The target was the protein component of ribonuclease P from Candidatus Absconditabacteria: MLKKRYKLTGKDINFLFKKQNIVHGKYFSFFWFYQYPNRKYNQFAFQVPLKLSKKATTRNFIKRQLFEYIKKKQYEKKTFNGGYYKVFIVFNKKTIAFLKENVESEQKKLIKEQILDFFAFSFNNLNKFLGKR

The starting binder was a 121-residue nanobody: QVQLVESGGGLVQAGGSLRLSCAASGFTVSRYSMYWYRQAPGKEREWVAAINSDPSYTRYADSVKGRFTISRDNAKNTVYLQMNSLKPEDTAVYYCNVYILDRDGVMDEYWGQGTQVTVSA

In silico complex, binder last:
């Protein structure tokens, strides 16, 4: 489980939204900003929409898989061209359509595989963008 | 209702200039990153330029750097693409685009109808 210190607060999310620094991946979009100079770690948040599933248990399962992926890859500790960032991650509209069948049938293994594949693919766009800053 | 309407396209000789406009309604352009894309016949749509909420932060595709300038007029809720030193390779339909995060946290994309730019040799 990713520690709370590596997760964004509601105030952080509101700030990132207002700044409109965005990297648009194929399946996810990434609001980003520079981390404070005295914090040598990245922070993340995900918003899993009601449109994907009205069941809180399903949305929490999805959010947990995404945070566990961050932890497994140690992305909270990864530098991007020597820097650290705050990153708020949201689903693109078309991604909801691709996931809907597996989510509605509650195919947890398929949901996990699909979400992590989509996230890994989209995160590559963020990694390339931040690596060039 | 979000709407984007491009205008200012036309036929121009190589080396010439055009200014495209994107009139926006249903949202405030100063609060969002705005984008220009283009699509040439038989090719995929490609990104051209972007401007974020901070006007000093603009980005361009390598193929147009130094020739194209994106800007906006917040009072008119309008985004512009100034295109100078035009080449036949710039011939395409040009689209204005915005991404808006809805209340549920879903990123939606909105496109204009496009405006044709044709650059003759």
């Amino acid at each position: 489980m990713l520690k709370k210190r590596y997760k964004l607060t509601g105030k952080d999310i509101n700030f990132l939204f207002k700044k409109q620094n965005i990297v648009h991946g194929k399946y996810f979009s990434f609001f980003w900003f520079y981390q404070y100079p005295n914090r040598k770690y990245n922070q993340f948040a995900f918003q899993v929409p009601l449109k994907l599933s009205k069941k809180a248990t399903t949305r929490n399962f999805i959010k947990r898989q995404l945070f566990e992926y961050i932890k497994k890859k140690q992305y909270e500790k990864k530098t991007f061209n020597g820097g650290y960032y705050k990153v708020f991650i949201v689903f693109n509209k078309k991604t909801i359509a691709f996931l809907k069948e597996n989510v509605e049938s509650e195919q947890k293994k398929l949901i996990k595989e699909q979400i992590l594949d989509f996230f890994a693919f989209s995160f590559n766009n963020l990694n390339k963008f931040l690596g060039k800053r | 209702q979000v709407q984007l309407v491009e205008s200012g396209g036309g036929l121009v000789q190589a080396g010439g200039s055009l200014r495209l406009s994107c009139a926006a309604s249903g949202f405030t352009v100063s609060r969002y990153s705005m984008y220009w894309y283009r699509q040439a016949p038989g090719k995929e749509r490609e990104w051209v330029a972007a401007i974020n909420s901070d006007p000093s932060y603009t980005r361009y595709a390598d193929s147009v750097k130094g020739r194209f300038t994106i800007s906006r007029d917040n009072a008119k809720n309008t985004v512009y693409l100034q295109m100078n030193s035009l080449k036949p390779e710039d011939t395409a339909v040009y689209y204005c685009n915005v991404y808006i995060l809805d209340r549920d946290g879903v990123m939606d994309e909105y496109w204009g109808q496009g405006t044709q730019v044709t650059v003759s040799a």

Residues are numbered sequentially along each chain, not by an antibody scheme. Every structure here was computed, and every binding outcome is a prediction from those models rather than a measurement.

The site spanned several target strands and the helices and loops beside them. From the nanobody's third binding loop, CDR3, Leu101 and Met107 rested on a hydrophobic patch around target Phe31 and Val90, while Asp108 paired with target Lys93. CDR1 and CDR2 supplied hydrogen bonds to target Gln20, Asn21 and His24. Each candidate was built on the template, meaning the best design so far.

## Tyr32Gln and Val106Leu

After Tyr32Gln and Val106Leu, the modeled interface was plausibly less stable, and the starting design remained the template. In CDR1, position 32 only grazed target Gln20 with either side chain. In CDR3, Leu106 kept valine's contacts with target Pro49, Lys93 and Ile96 and added Lys51 and Phe91.

Other contacts shifted too: binder Asn52 gained hydrogen bonds, but Leu101 lost target Phe31, and Asp104 lost target Gln47 and Pro49. Leucine may have unsettled its loop, though the two changes were not separated.

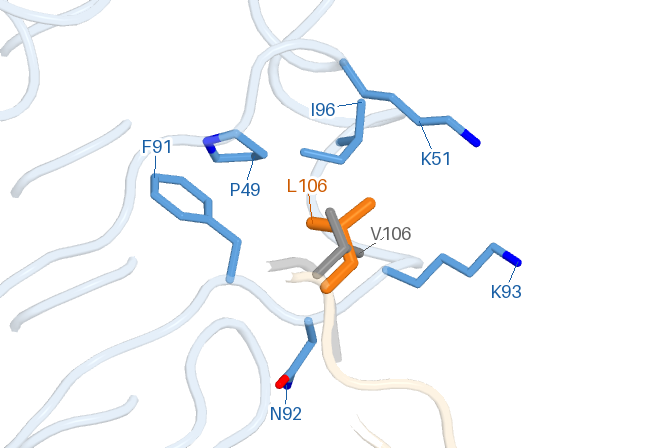
Val106Leu, with the old side chain in gray, the new one in orange, and target residues including Pro49, Lys93 and Ile96 in blue. Here and below, any dashes link polar atoms that lie close in one sampled model; only those that persist from model to model count as bonds in the text.

## Val106Ile and Met107Trp

Given Val106Ile and Met107Trp, the model expected greatly diminished binding, and the pair was dropped. Binder Met107 had nestled among target Ile22, Ser29, Phe31 and Val90, its backbone hydrogen-bonded to those of target Phe91 and Lys93. The candidate could not be placed reliably, leaving no new contacts to interpret. A rigid indole might not fit where flexible methionine did, but this pair alone could not establish that.

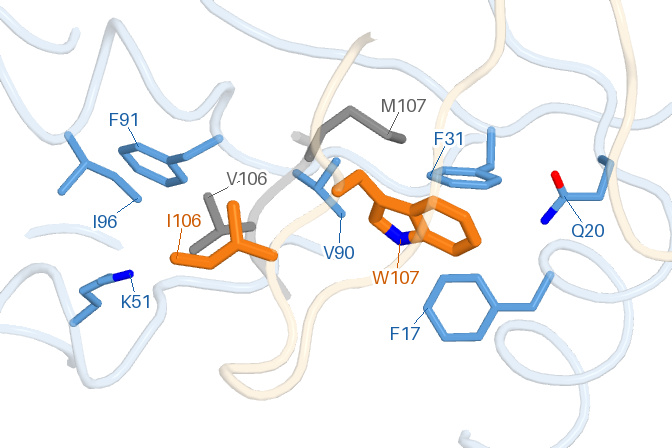
Met107Trp and Val106Ile with target residues including Phe31, Val90 and Ile96.

## Tyr57Asn

The model said Tyr57Asn strengthened the interface, and this became the template. The CDR2 tyrosine had only brushed target Arg133, whereas asparagine hydrogen-bonded to target Asn21. Nearby, binder Asn52 gained bonds to the backbone of target Lys19 and Gln20, and the backbone of binder Ser33 gained one to Gln20. Removing the bulky ring may have let these loops settle against the target.

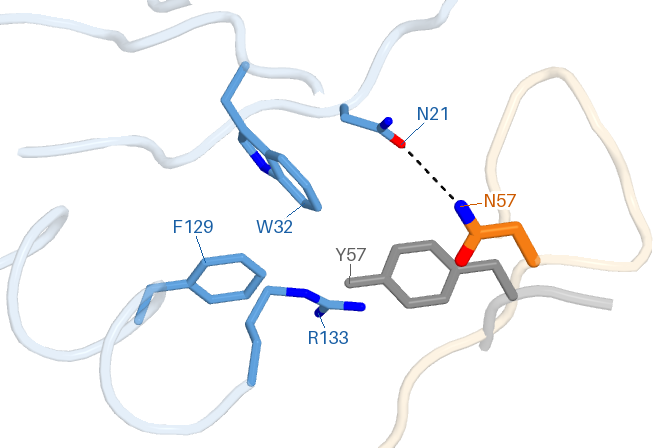
Tyr57Asn with target Asn21, Trp32, Phe129 and Arg133.

## Arg31Ile

With Arg31Ile, the predicted interface was plausibly as stable as before, so the template stood. Both side chains at this CDR1 position scarcely reached target Gln20, which probably explains why trading a charge for a hydrophobic group mattered so little.

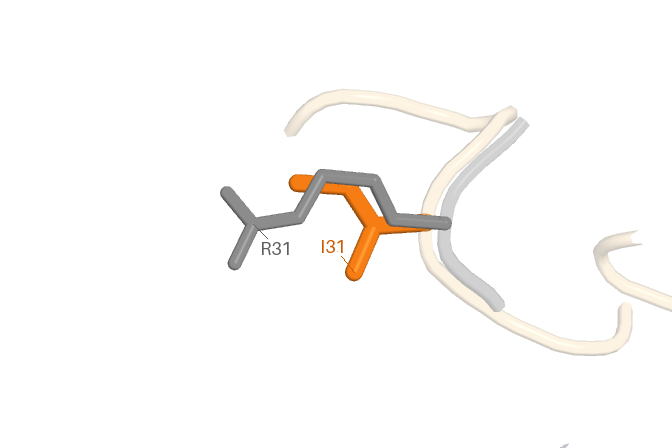
Arg31Ile, with no target residue near enough to draw.

## Gly105Asn

Given Gly105Asn, the model expected essentially unaltered binding, and glycine stayed. In CDR3, glycine had skimmed target Gln47, Val90 and Phe91. Asparagine packed against Gln47, but the backbone of binder Asp104 lost its hydrogen bond to that same residue, perhaps an even exchange.

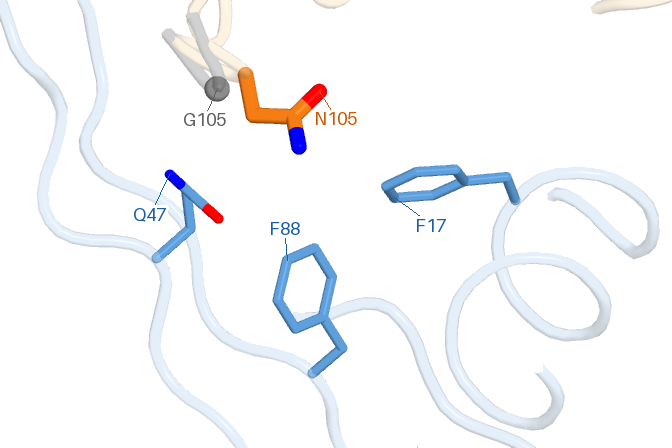
Gly105Asn with target Phe17, Gln47 and Phe88.

## Arg31Met and Asp102His

According to the model, Arg31Met with Asp102His left the interface about as strong, and neither was kept. Met31 remained at the fringe of target Gln20. In CDR3, His102 gave up aspartate's salt bridge to target Lys51 and found no lasting partner. Binder Val106 picked up contact with that lysine, while binder Asp104 lost contacts with target Gln47, Pro49 and Leu50. The contacts do not readily explain why these losses were tolerated.

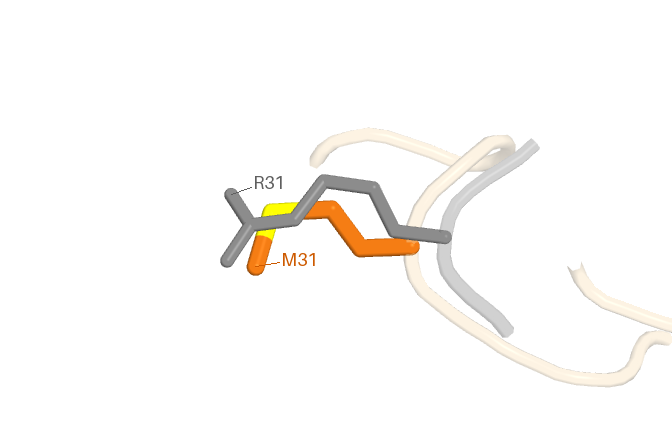
Arg31Met, with no target residue close enough to show.

## Ser33Thr, Val106Ile and Asp108Glu

The computed interface after Ser33Thr, Val106Ile and Asp108Glu was plausibly more stable, and all three entered the template. In CDR1, Thr33 preserved both of serine's hydrogen bonds with target Gln20. Ile106 kept valine's contacts and added target Lys51, although binder Asp102 lost its salt bridge there. Glu108 retained the salt bridge to target Lys93 and also packed against it.

Each change added one carbon while preserving the side chain's character. Snugger packing is a reasonable inference, but no single change can take the credit.

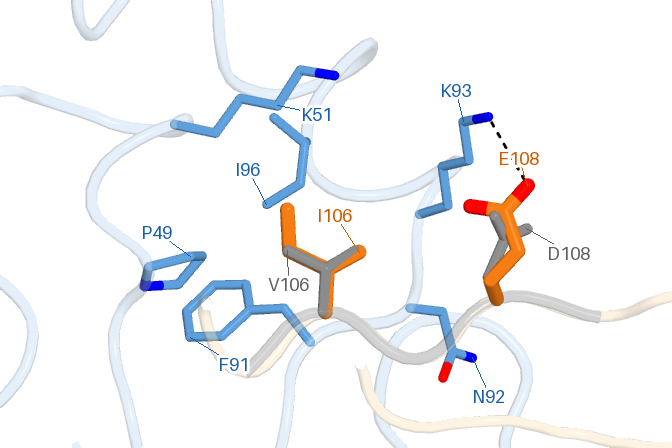
Val106Ile and Asp108Glu with target residues including Pro49, Lys51, Lys93 and Ile96.

## Tyr99Ile

Given Tyr99Ile, the model expected diminished binding, so tyrosine stayed. Isoleucine at this CDR3 position still touched target His24, but binder Tyr35 lost its hydrogen bond to the histidine. A flat aromatic ring may suit His24 better than a branched aliphatic group does.

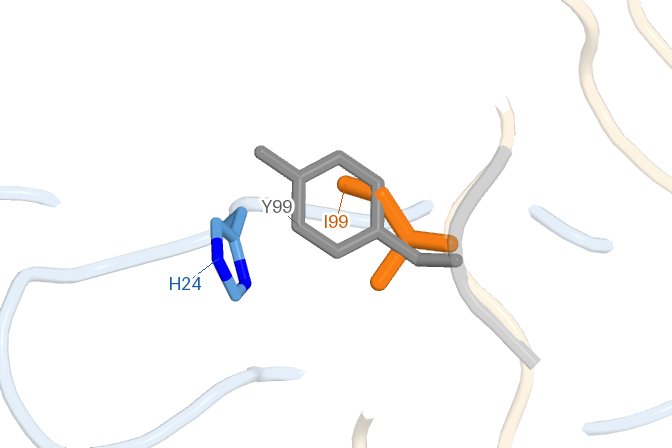
Tyr99Ile beside target His24.

## Met107Trp

The model said Met107Trp alone greatly weakened the interface, and it was discarded. Methionine's packing on the target strands and its two backbone hydrogen bonds gave way to a complex too uncertain to read. Tryptophan was therefore enough to cause a large predicted loss, possibly because it overfilled the space around target Phe31 and Val90.

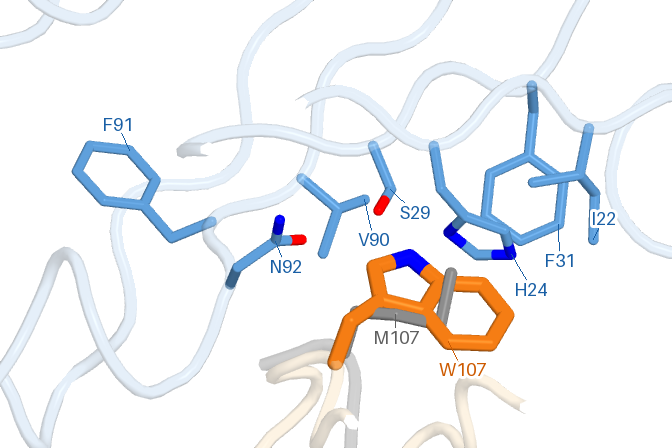
Met107Trp with target residues including Ile22, Ser29, Phe31 and Val90.

## Tyr99Phe and Gly105Ser

After Tyr99Phe and Gly105Ser, the modeled interface was plausibly as stable as before, and the template was unchanged. Phe99 lay against target His24 as tyrosine had, suggesting that the hydroxyl was dispensable. Ser105 turned glycine's glancing contact with target Gln47 into packing.

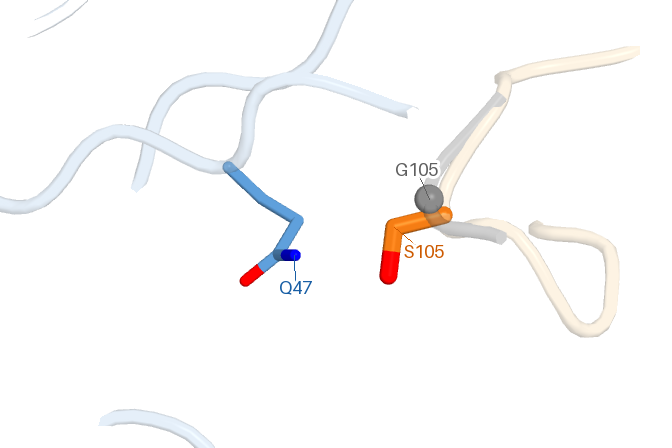
Gly105Ser beside target Gln47.

## Gly105Ser

Given Gly105Ser alone, expected binding was about the same, and glycine again stayed. Serine, like asparagine earlier, leaned on target Gln47 without evident benefit. That made it unlikely that serine had masked a cost of Phe99 in the previous candidate.

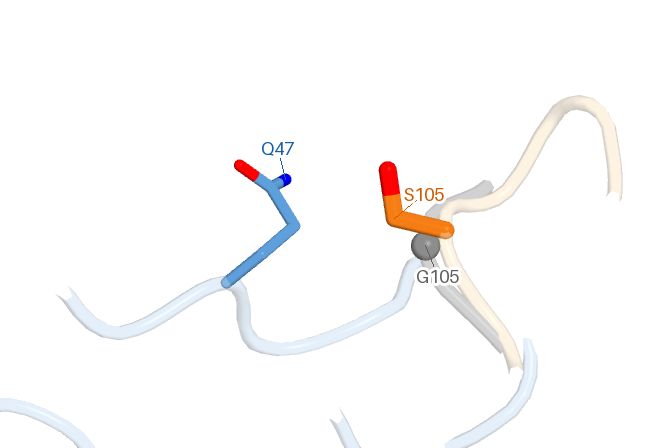
Gly105Ser as a single change, with target Gln47.

## Asn57Lys

The model said Asn57Lys left the strength of the interface intact, and it was not adopted. In this template, binder Asn57 only brushed target Asn21, and lysine made no consistent contact. The earlier gain at this position may thus have owed more to removing tyrosine than to asparagine's hydrogen bond.

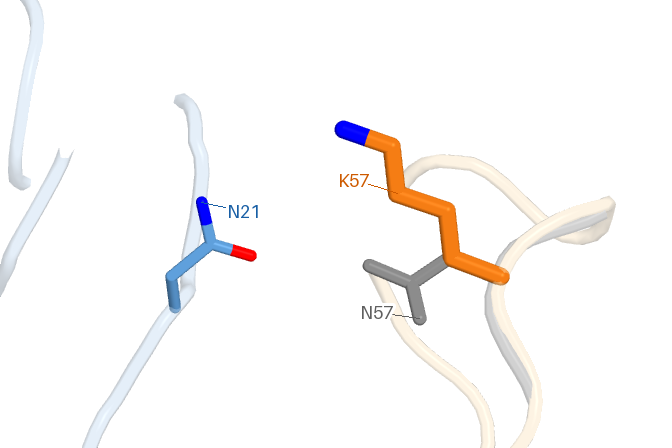
Asn57Lys with target Asn21.

## Tyr99Arg

The predicted interface after Tyr99Arg was plausibly less stable, so the template held. Arginine kept the packing against target His24 and even added a hydrogen bond to it, so the contacts alone do not account for the loss. The result did fit a preference for an aromatic ring, which both arginine and isoleucine lack.

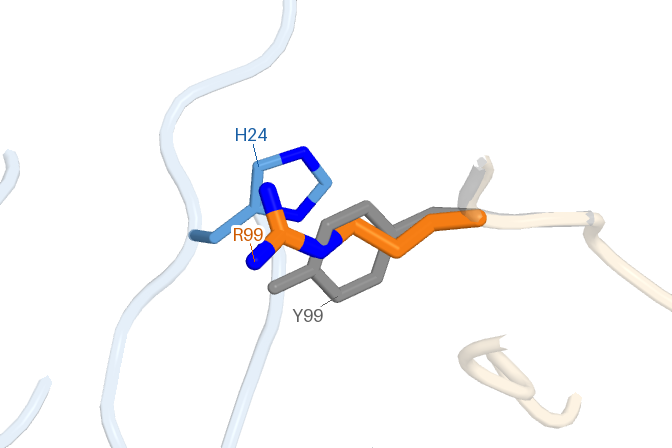
Tyr99Arg beside target His24.

## Arg31Leu, Tyr99Asn and Asp104Asn

Given Arg31Leu, Tyr99Asn and Asp104Asn, the model expected diminished binding, and none was carried forward. Leu31 stayed peripheral to target Gln20, and Asn99 met target His24 without a ring. Binder Asp104 had packed against target Pro49 and Leu50 and hydrogen-bonded to the backbone of Leu50 and Lys51, whereas Asn104 hardly engaged that stretch.

A carboxylate is well suited to backbone NH groups at the start of a helix, so losing the charge may have hurt. The lost ring at 99 could equally have been responsible.

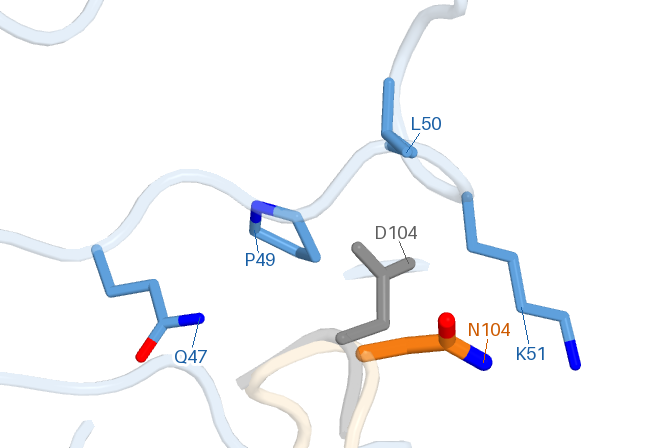
Asp104Asn with target Gln47, Pro49, Leu50 and Lys51.

## Asn52Lys

The model said Asn52Lys sharply weakened the interface, and asparagine stayed. In CDR2, lysine still hydrogen-bonded to target Asn21 but lost the bonds to the backbone of target Lys19 and Gln20. Binder Ser53 also lost its packing against target Gln20, as did binder Met107 against target Ile22. A short amide can both donate and accept hydrogen bonds, and the long, donor-only lysine probably could not reproduce that network.

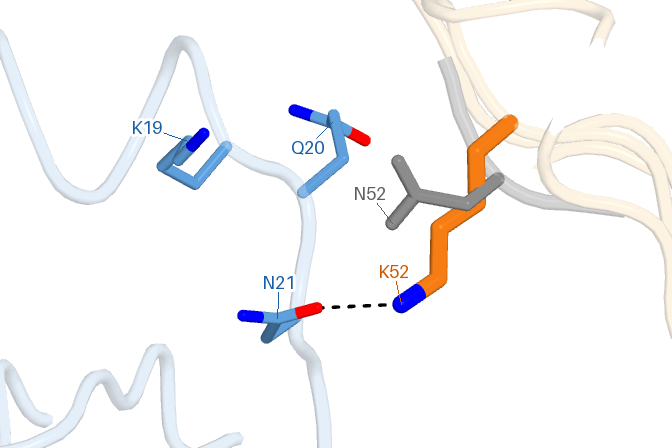
Asn52Lys with target Lys19, Gln20 and Asn21.

## Ser53Pro and Glu108Trp

After Ser53Pro and Glu108Trp, the modeled interface was plausibly more stable, and both joined the template. In CDR2, Pro53 remained against target Gln20 but gave up serine's hydrogen bond to the backbone of target Lys18. Trp108 kept the packing against target Lys93 without the salt bridge.

Those losses do not explain a gain. Proline may have stiffened its loop, or tryptophan may have offered the lysine a broad aromatic face, but neither was tested alone.

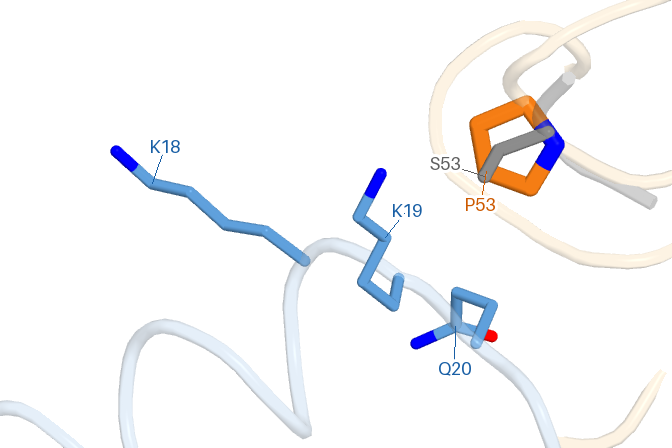
Ser53Pro with target Lys18, Lys19 and Gln20.

## What this target wants

That last candidate was the best overall, with predicted binding far better than the start. It carried Ser33Thr, Ser53Pro, Tyr57Asn, Val106Ile and Asp108Trp: QVQLVESGGGLVQAGGSLRLSCAASGFTVSRYTMYWYRQAPGKEREWVAAINPDPSNTRYADSVKGRFTISRDNAKNTVYLQMNSLKPEDTAVYYCNVYILDRDGIMWEYWGQGTQVTVSA

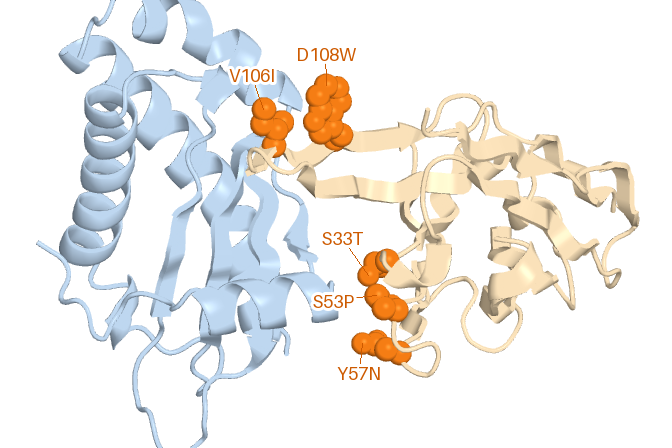
The whole final complex, with the target in pale blue, the binder in pale orange and side chains that differ from the start as orange spheres.

The predictions favor a CDR3 that covers the hydrophobic patch around target Phe31 and Val90 with Leu101 and a flexible Met107. They also favor an aromatic ring at binder position 99 against target His24, alongside the hydrogen bond from binder Tyr35. At the polar edges, the best design used compact hydrogen-bonding residues: Asn52 and Thr33 along target Lys19 to Asn21, and Asp104 at the backbone of target Leu50 and Lys51.

Replacing the binder's Tyr57 helped on its own, while Thr33, Pro53, Ile106 and Trp108 were favored only in combinations. Binder positions 31 and 105 offered little, and salt bridges from 102 and 108 appeared dispensable. Above all, the predictions argue against tryptophan at 107 and lysine at 52, followed by losing the ring at 99.